Designing a minibinder against a clostridial DUF1934 protein

The target is a DUF1934 domain-containing protein from Clostridia.

Target sequence: MKKDVLVSVLGTQRNDVGETDTIHLVTEGRMFIKPNSYYIVYNESEISGMEGTTTALKVEANRVTLNRMGRSELKQTFEEGVLNESVYVTPYGSMHMGVLPSKVQVDLGDKGGSINLEYELQFDQRKLSDNSLLITVKEEHRFSELR

Starting binder: GFWRVRLNMPLIMKLVSKLPQDKRIDWMATFITANRAAEDIEEKAKKGELSEEEVKKKSEKLYKDIKKDIKKVAKSLGLDEEEAVRKTLTLERN

This is the structural model for those sequences.
């Protein structure tokens, strides 16, 4: 079963000198309902000649897996208290990334809800930043008149 | 001397920090790996593992590719693309 949704992403990043930055994105997406998980898929729009990126979130009760597909590829798993490492591949080479979440809170059901992540971001096993993501998924009740 | 690509990583990371958060990780990884690629070429040149012609060819290609990426970031931020390149990226003979 699938539903059209609005995806709201509120992100905060604090770097190693204490500077904080906050971003709020709202986009259209799709939620797929599976027996033990939800999949939320949305496209990040092309910006000034940048190639578009598709983001897919696999949401389980205690685990969120982010898969980004586009110019570069990343598969990143968030589990509270678990350092998950991945290899991030770019046109210039590769690097190791790690996330160490202090919070993975999933309050998501068939009609939407929220995902709250707080995590340390690492590049090559060195702390880069403290990040938070609040992802809100809201069921959208509209119909396209185009066929 | 030999040709090399030099990135102003502090300034590049400052520009990247102004992008939407969902794009930052991609661009940070891109420029970190680009800088490592530039350092790899320079290291191999110092060790004599690449000829001067190979170093020049690799450096010119890397410069061109990084220039495109800096322009994409600058454009998305509404900044002057050529000024952004001039401030952040240099192709020089060492």
């Amino acid at each position: 079963m699938k539903k059209d949704v609005l995806v709201s992403v509120l992100g905060t990043q604090r770097n190693d000198v204490g500077e904080t930055d906050t971003i709020h994105l709202v986009t259209e997406g799709r939620m797929f309902i599976k027996p033990n998980s939800y999949y939320i898929v949305y496209n990040e729009s092309e910006i000034s000649g940048m190639e578009g990126t598709t983001t897919a979130l696999k949401v389980e009760a205690n685990r969120v897996t982010l898969n980004r597909m586009g110019r570069s590829e990343l598969k990143q798993t968030f589990e509270e208290g678990v350092l998950n490492e991945s290899v991030y591949v770019t046109p210039y080479g590769s690097m190791h990334m790690g996330v160490l979440p202090s919070k993975v809170q999933v309050d998501l059901g068939d009609k939407g809800g929220s995902i709250n992540l707080e995590y340390e971001l690492q590049f090559d096993q060195r702390k880069l930043s403290d990040n938070s993501l609040l992802i809100t998924v809201k069921e959208e009740h509209r119909f396209s008149e185009l066929r | 001397g030999f040709w090399r690509v030099r990135l102003n990583m502090p300034l590049i990371m400052k520009l990247v920090s102004k992008l939407p958060q969902d794009k930052r990780i991609d661009w940070m990884a891109t420029f970190i790996t680009a800088n490592r690629a530039a350092e790899d070429i320079e290291e191999k040149a110092k060790k004599g593992e690449l000829s001067e012609e190979e170093v020049k060819k690799k450096s010119e290609k890397l410069y061109k590719d990084i220039k495109k990426d800096i322009k994409k970031v600058a454009k998305s931020l509404g900044l002057d693309e050529e000024e952004a390149v001039r401030k952040t990226l240099t192709l020089e003979r060492n």

All structures and binding outcomes here are computational estimates, and none has been measured.

Tell me what I25V with K72R does to predicted affinity. It leaves it about unchanged, so the starting design stays. In the binder's second helix, the smaller Val25 trades the target's Tyr88, Met97 and Leu121 for Phe123, one nonpolar contact surface for another. In the third helix, Arg72 loses the target's Met50 and still faces the like charge of its Arg71.

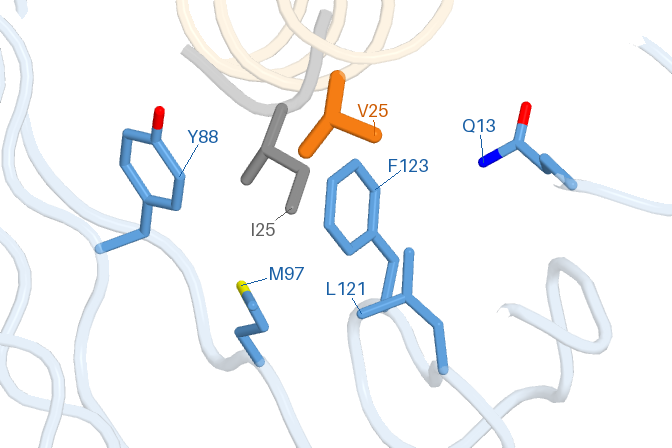
I25V near target Tyr88, Met97 and Phe123, with the old side chain gray, the new one orange and target residues blue. Only one of the repeated predictions is pictured each time, with dashes for its possible hydrogen bonds; the text follows the consensus of the predictions, so the two can differ.

Had we made S17G with I25V, would the modelled grip be firmer? No, about as firm as before, and neither edit is kept. Ser17, in the binder's first helix, only grazes the target's Asp21, so glycine has little to lose. Val25 again moves to target Phe123.

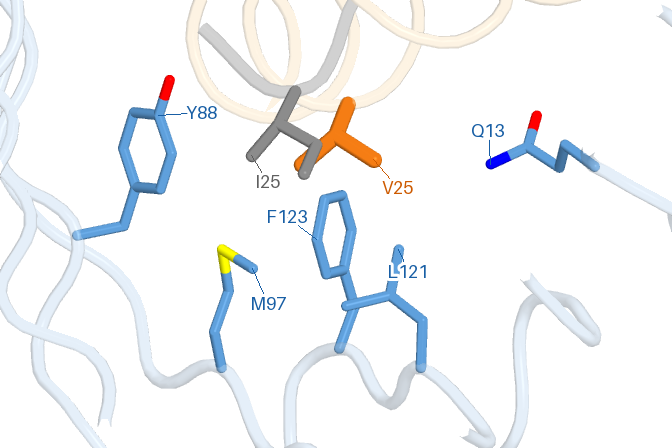
I25V near target Tyr88, Met97, Leu121 and Phe123.

Does S17G with R36I weaken the predicted interaction? Yes, it weakens it. Isoleucine cannot replace the salt bridge from the binder's Arg36, in the second helix, to target Asp124. Binder Gln21 also loses target Gly11 and Thr12. Since S17G seemed harmless in the previous round, R36I is the likelier culprit.

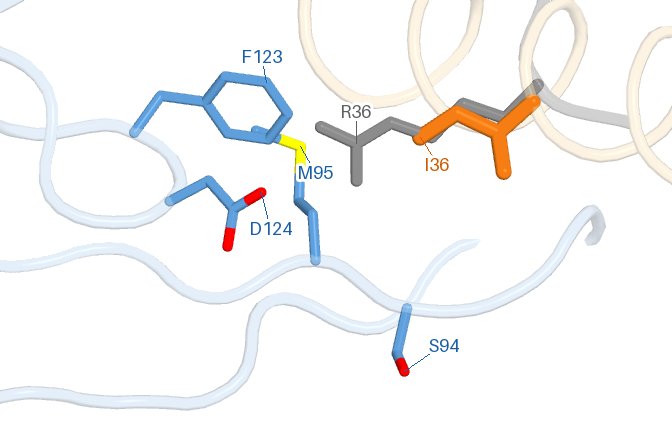
R36I near target Phe123 and Asp124.

Does Q21L strengthen or weaken the modelled complex? It strengthens it, giving a new best design so far. At the start of the binder's second helix, glutamine hydrogen-bonds to the backbone of target Thr12 and touches Gly11 and Ile23. Leucine gives up that bond but lies across the target's Thr12, Gln13, Asp21, Thr22 and Ile23. Even polar strand residues offer carbon surfaces, and covering them probably repays the loss.

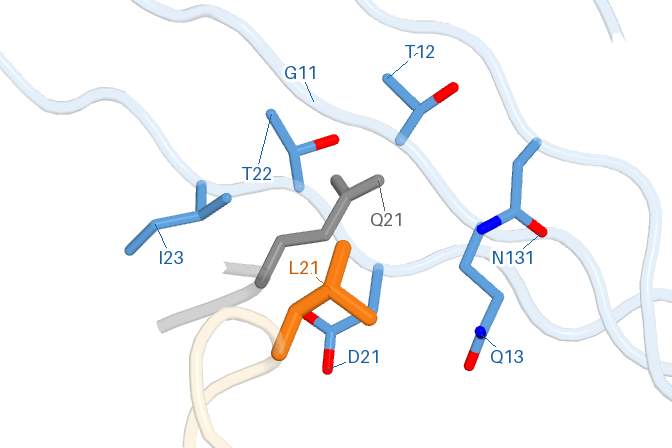
Q21L near target Thr12, Gln13, Asp21, Thr22 and Ile23.

Assume L21F and R24Q are introduced. Is binding predicted to drop? Yes, it is. The binder's bulkier Phe21 reaches target Gly11 and Asn131 but leaves Thr12, Asp21 and Thr22. A helical turn along, neutral Gln24 forfeits the arginine's salt bridge to target Asp21. Either loss could be responsible.

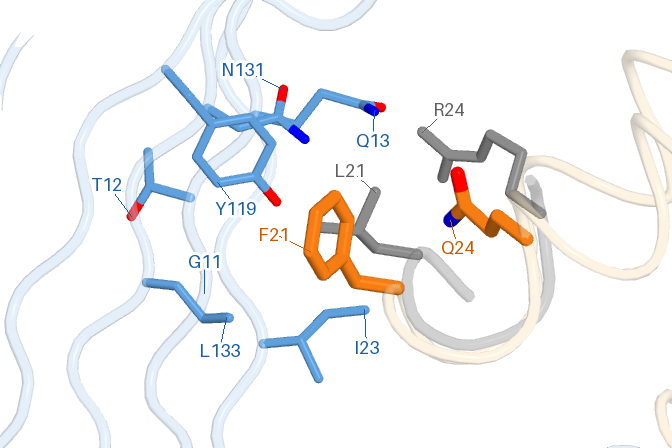
L21F and R24Q near target Gly11, Gln13, Ile23 and Asn131.

Tell me what D26H does to computed affinity. It lowers it sharply. The binder's Asp26, in the second helix, touches target Met50, forms a salt bridge with Arg68 and hydrogen-bonds to Tyr88. Histidine keeps only the hydrogen bond, and binder Lys23 loses its bridge to target Glu44 too. This pose seems to depend on those charge pairs.

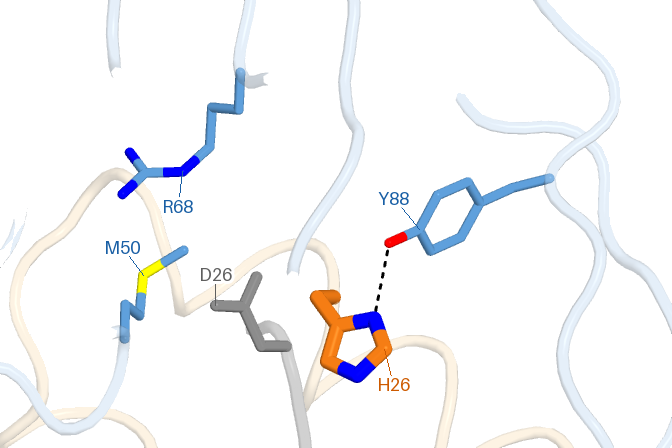
D26H near target Met50, Arg68 and Tyr88.

Had we made T33N, would the binder be expected to hold more firmly? No, less firmly. The binder's Thr33 hydrogen-bonds to target Thr90 and nestles against the stretch from Tyr92 to Met95. Asparagine bonds to the backbone of target Ser94 instead, leaving Thr90 and Met95. Threonine's pairing of hydroxyl and methyl apparently suits this partly greasy site better.

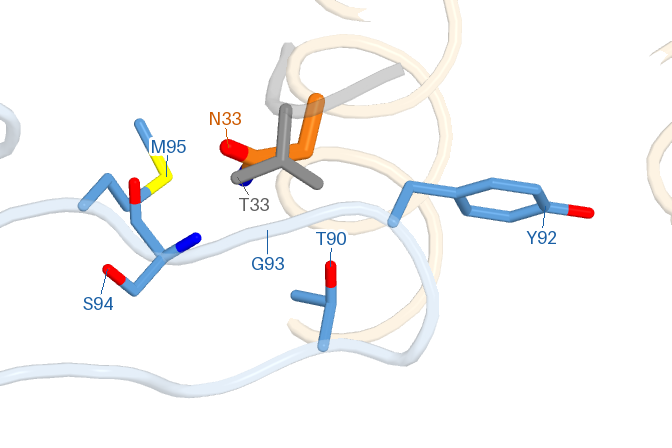
T33N near target Thr90, Tyr92, Ser94 and Met95.

Does D22F with I25V weaken the modelled interaction? No, it tightens, and both edits carry forward. The pose shifts. Where the binder's Asp22 touched target Ile23, Ile47 and Arg68, Phe22 spreads over the strands at Gly11 to Gln13 and Asp21 to Ile23, with a backbone hydrogen bond to Asp21. Binder Val25 meets target Met97, Phe123 and Leu128, while binder Leu21 slides toward target Asn15 and Thr20. Earlier pairs containing I25V changed little, which suggests the ring matters more, though it is not tested alone.

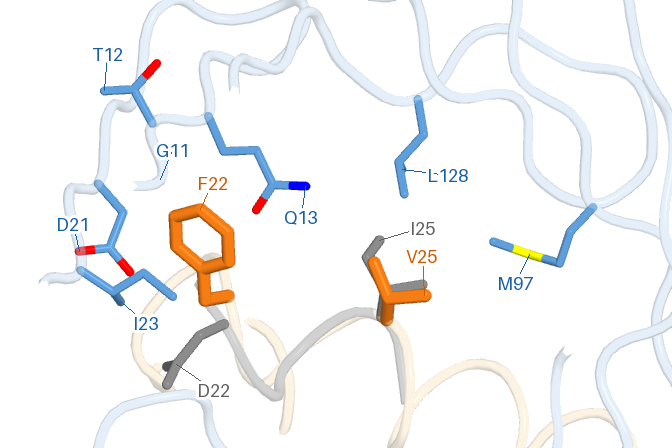
D22F and I25V near target Gln13, Ile23, Met97 and Leu128, with the old binder laid onto the new pose.

Does L21M with A37K strengthen or weaken the predicted complex? It weakens it. The binder's Met21 keeps leucine's contacts and adds target Glu19, and Lys37 reaches target Tyr92 more fully than alanine did. But binder Phe22 loses its backbone bond to target Asp21, which may outweigh the added contact.

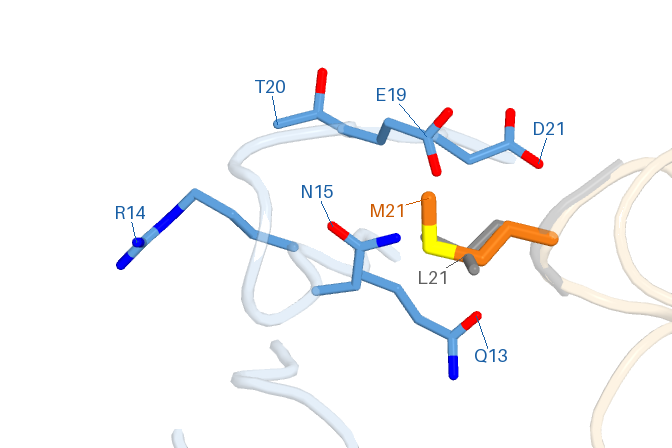
L21M near target Gln13, Asn15, Glu19 and Asp21.

Assume W27R is introduced. Is binding predicted to fall? Yes, it falls. The binder's Trp27 only brushes target Arg71, and arginine finds no lasting partner. Binder Phe22 and Val25 also lose some contact. Positive charge near the target's Arg71 may be unwelcome, but the contacts do not settle the cause.

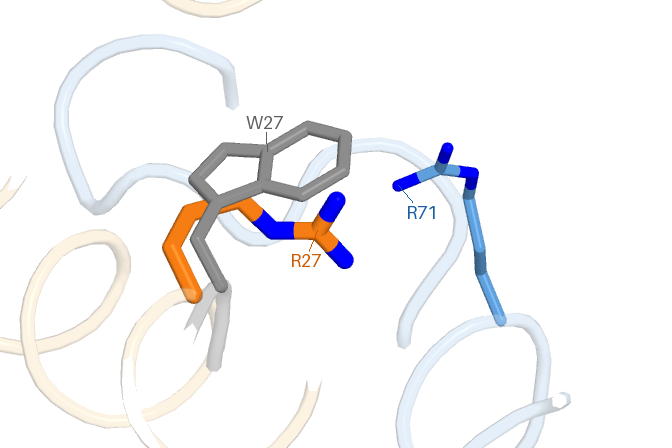
W27R near target Arg71.

Tell me what P20G with A29M does to modelled affinity. It lowers it. Binder position 20, in a loop, hardly meets the target either way, though glycine adds flexibility. Binder Met29 adds target Met95 and Met97 to alanine's Tyr88 and Phe123, while binder Val25 loses that same Met97. The longer side chain may be crowding its neighbours.

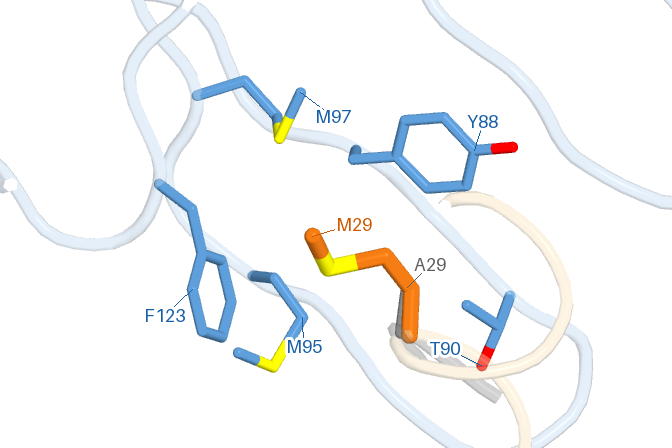
A29M near target Tyr88, Met95, Met97 and Phe123.

Had we made K23E with L62A, would the predicted hold be firmer? No, less firm. Reversing the charge at binder position 23 breaks a salt bridge to target Glu46. In the binder's third helix, alanine is too short to reach target Tyr92 as Leu62 did. Both could contribute.

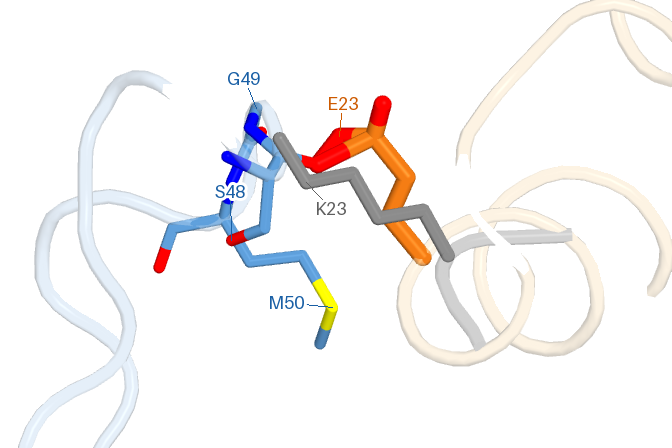
K23E near target Ser48, Gly49 and Met50, with the old binder laid onto the new pose.

Does D26H weaken the computed interaction in the current pose? Yes, it weakens it, though less severely than before. Here the binder's Asp26 has no salt bridge to lose, but hydrogen-bonds to target Ser72 and Tyr88. Histidine retains the Tyr88 bond while losing Ser72 and the close fit against the tyrosine.

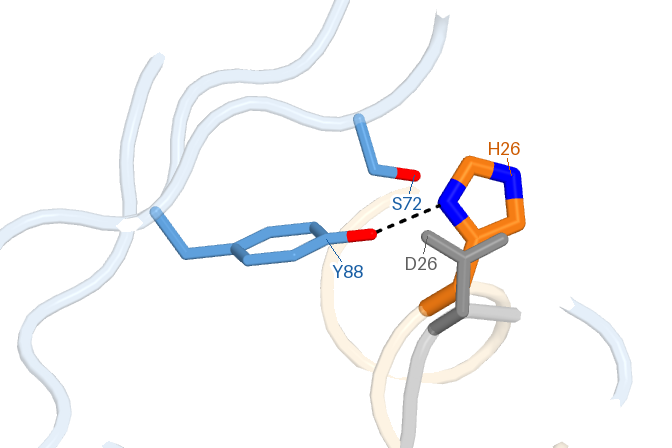
D26H near target Ser72 and Tyr88.

Does combining K23Q, D26H and T30D strengthen or weaken the modelled complex? It strengthens it, and all three join the best design so far. The binder's Gln23 gives up the bridge to target Glu46. Binder His26 keeps the bond to target Tyr88 and now touches Met50. Binder position 30 exchanges contact with target Tyr92 for a salt bridge to Arg71. That bridge is a plausible source of the gain, especially as D26H alone fared worse, but the edits may work only together.

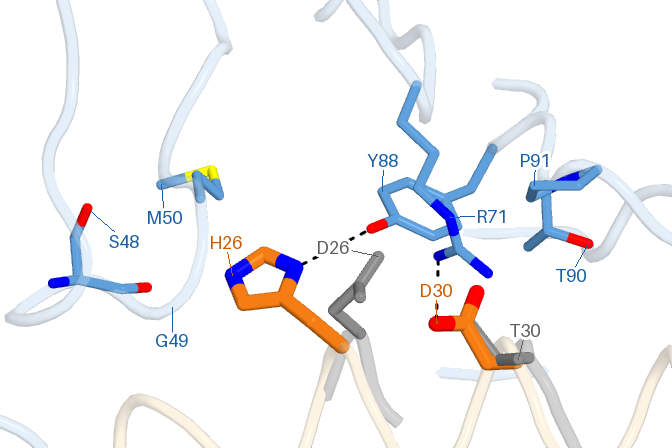
D26H and T30D near target Met50, Arg71 and Tyr88.

Assume L21N, F22R and H26I are introduced. Is binding predicted to drop? Yes, it drops. The binder's Asn21 hydrogen-bonds to the backbone of target Gln13 but covers less strand than leucine. Binder Arg22 abandons the ring's broad contact and sits near the like-charged target Arg68. Binder Ile26 cannot hydrogen-bond to target Tyr88. The blame cannot be divided.

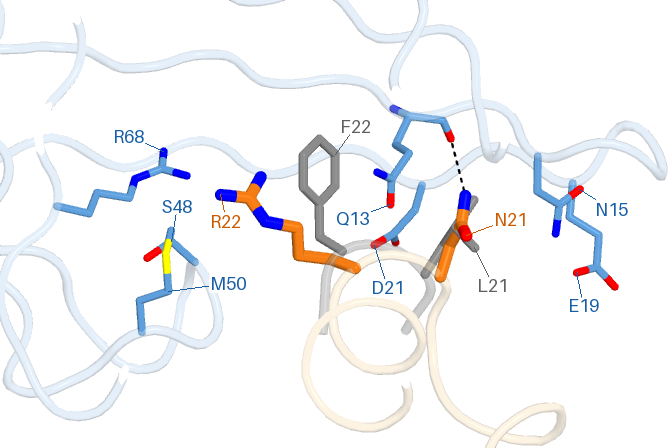
L21N and F22R near target Gln13, Asp21 and Arg68.

Tell me what L21F with I66T does to expected affinity. It lowers it greatly. The binder's Phe21 turns toward target Leu128 and Ser129, leaving Arg14, Asn15, Glu19 and Thr20, and its neighbour Phe22 loses target Thr12 and Asp21. In the third helix, binder Thr66 keeps a backbone bond to target Tyr92 but lacks isoleucine's nonpolar contact with it. Both sites may suffer.

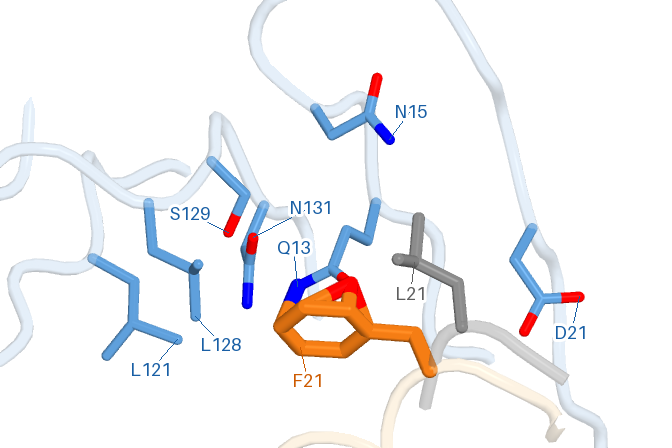
L21F near target Gln13, Asp21, Leu128 and Ser129.

Had we made L21K, would the modelled grip be firmer? No, far less firm. The binder's Lys21 gains a salt bridge and a hydrogen bond to target Glu19, but binder Arg24 loses its own bridge to that residue. Leucine's cover of target Gln13 to Asn15 and Thr20 also disappears. Lysine seems merely to take over an existing charge pair while sacrificing the fit.

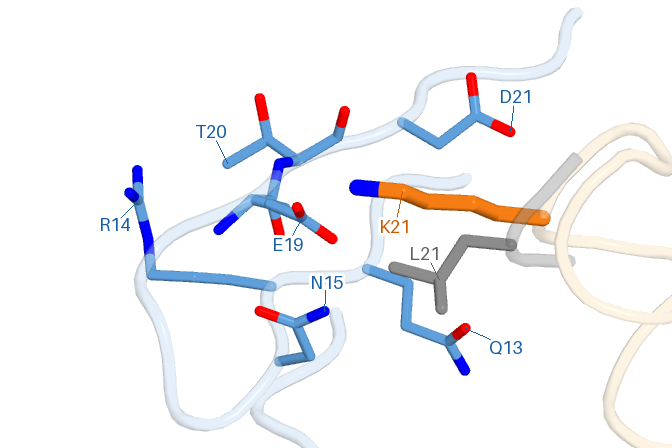
L21K near target Gln13, Asn15, Glu19 and Asp21.

Do P20A, F22L and R24K together weaken the predicted interaction? Yes, severely. The pose shifts, and the binder's Leu22 keeps only target Ile23 from the ring's footprint. Binder Lys24 pairs with target Asp21 instead of Glu19, while binder Ala20, like the proline, makes only glancing contact. Losing the ring is a likely cause, though not an isolated one.

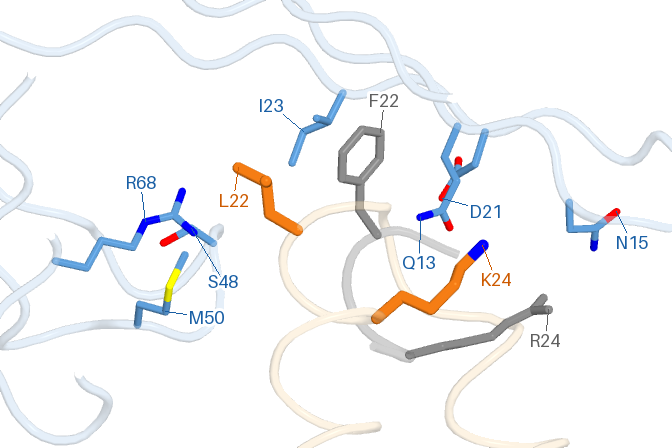
F22L and R24K near target Gln13, Asp21 and Ile23, with the old binder laid onto the new pose.

The best design overall carries Q21L, D22F, K23Q, I25V, D26H and T30D. It is predicted to bind far better than the starting design, with a confidently modelled interface.

Final binder: GFWRVRLNMPLIMKLVSKLPLFQRVHWMADFITANRAAEDIEEKAKKGELSEEEVKKKSEKLYKDIKKDIKKVAKSLGLDEEEAVRKTLTLERN

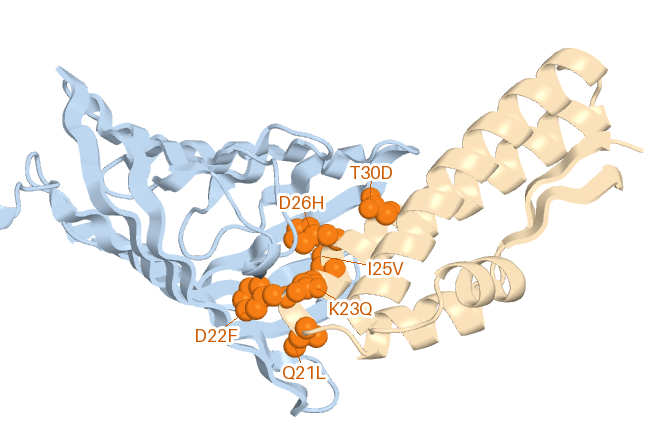
The final complex, with the target pale blue, the binder pale orange and side chains that differ from the start as orange spheres.

So what does this target want? The predictions favor leucine at binder position 21 and phenylalanine at 22, covering the target's strands around Gln13 and Asp21. They favor compact nonpolar residues at binder 25 and 29 beside target Phe123, threonine at binder 33 for target Thr90, and the binder's Leu62 and Ile66 against target Tyr92. Salt bridges flank this core, from binder Arg24, Asp30 and Arg36 to target Glu19, Arg71 and Asp124 respectively. Binder position 26 keeps a hydrogen bond to target Tyr88, with histidine favored only alongside K23Q and T30D.

The predictions disfavor lysine at binder position 21 and arginine at 27. Less certainly, since these edits came with others, they disfavor replacing the ring at 22, adding bulk at 21 or 29, and shrinking the side chains at 62 and 66.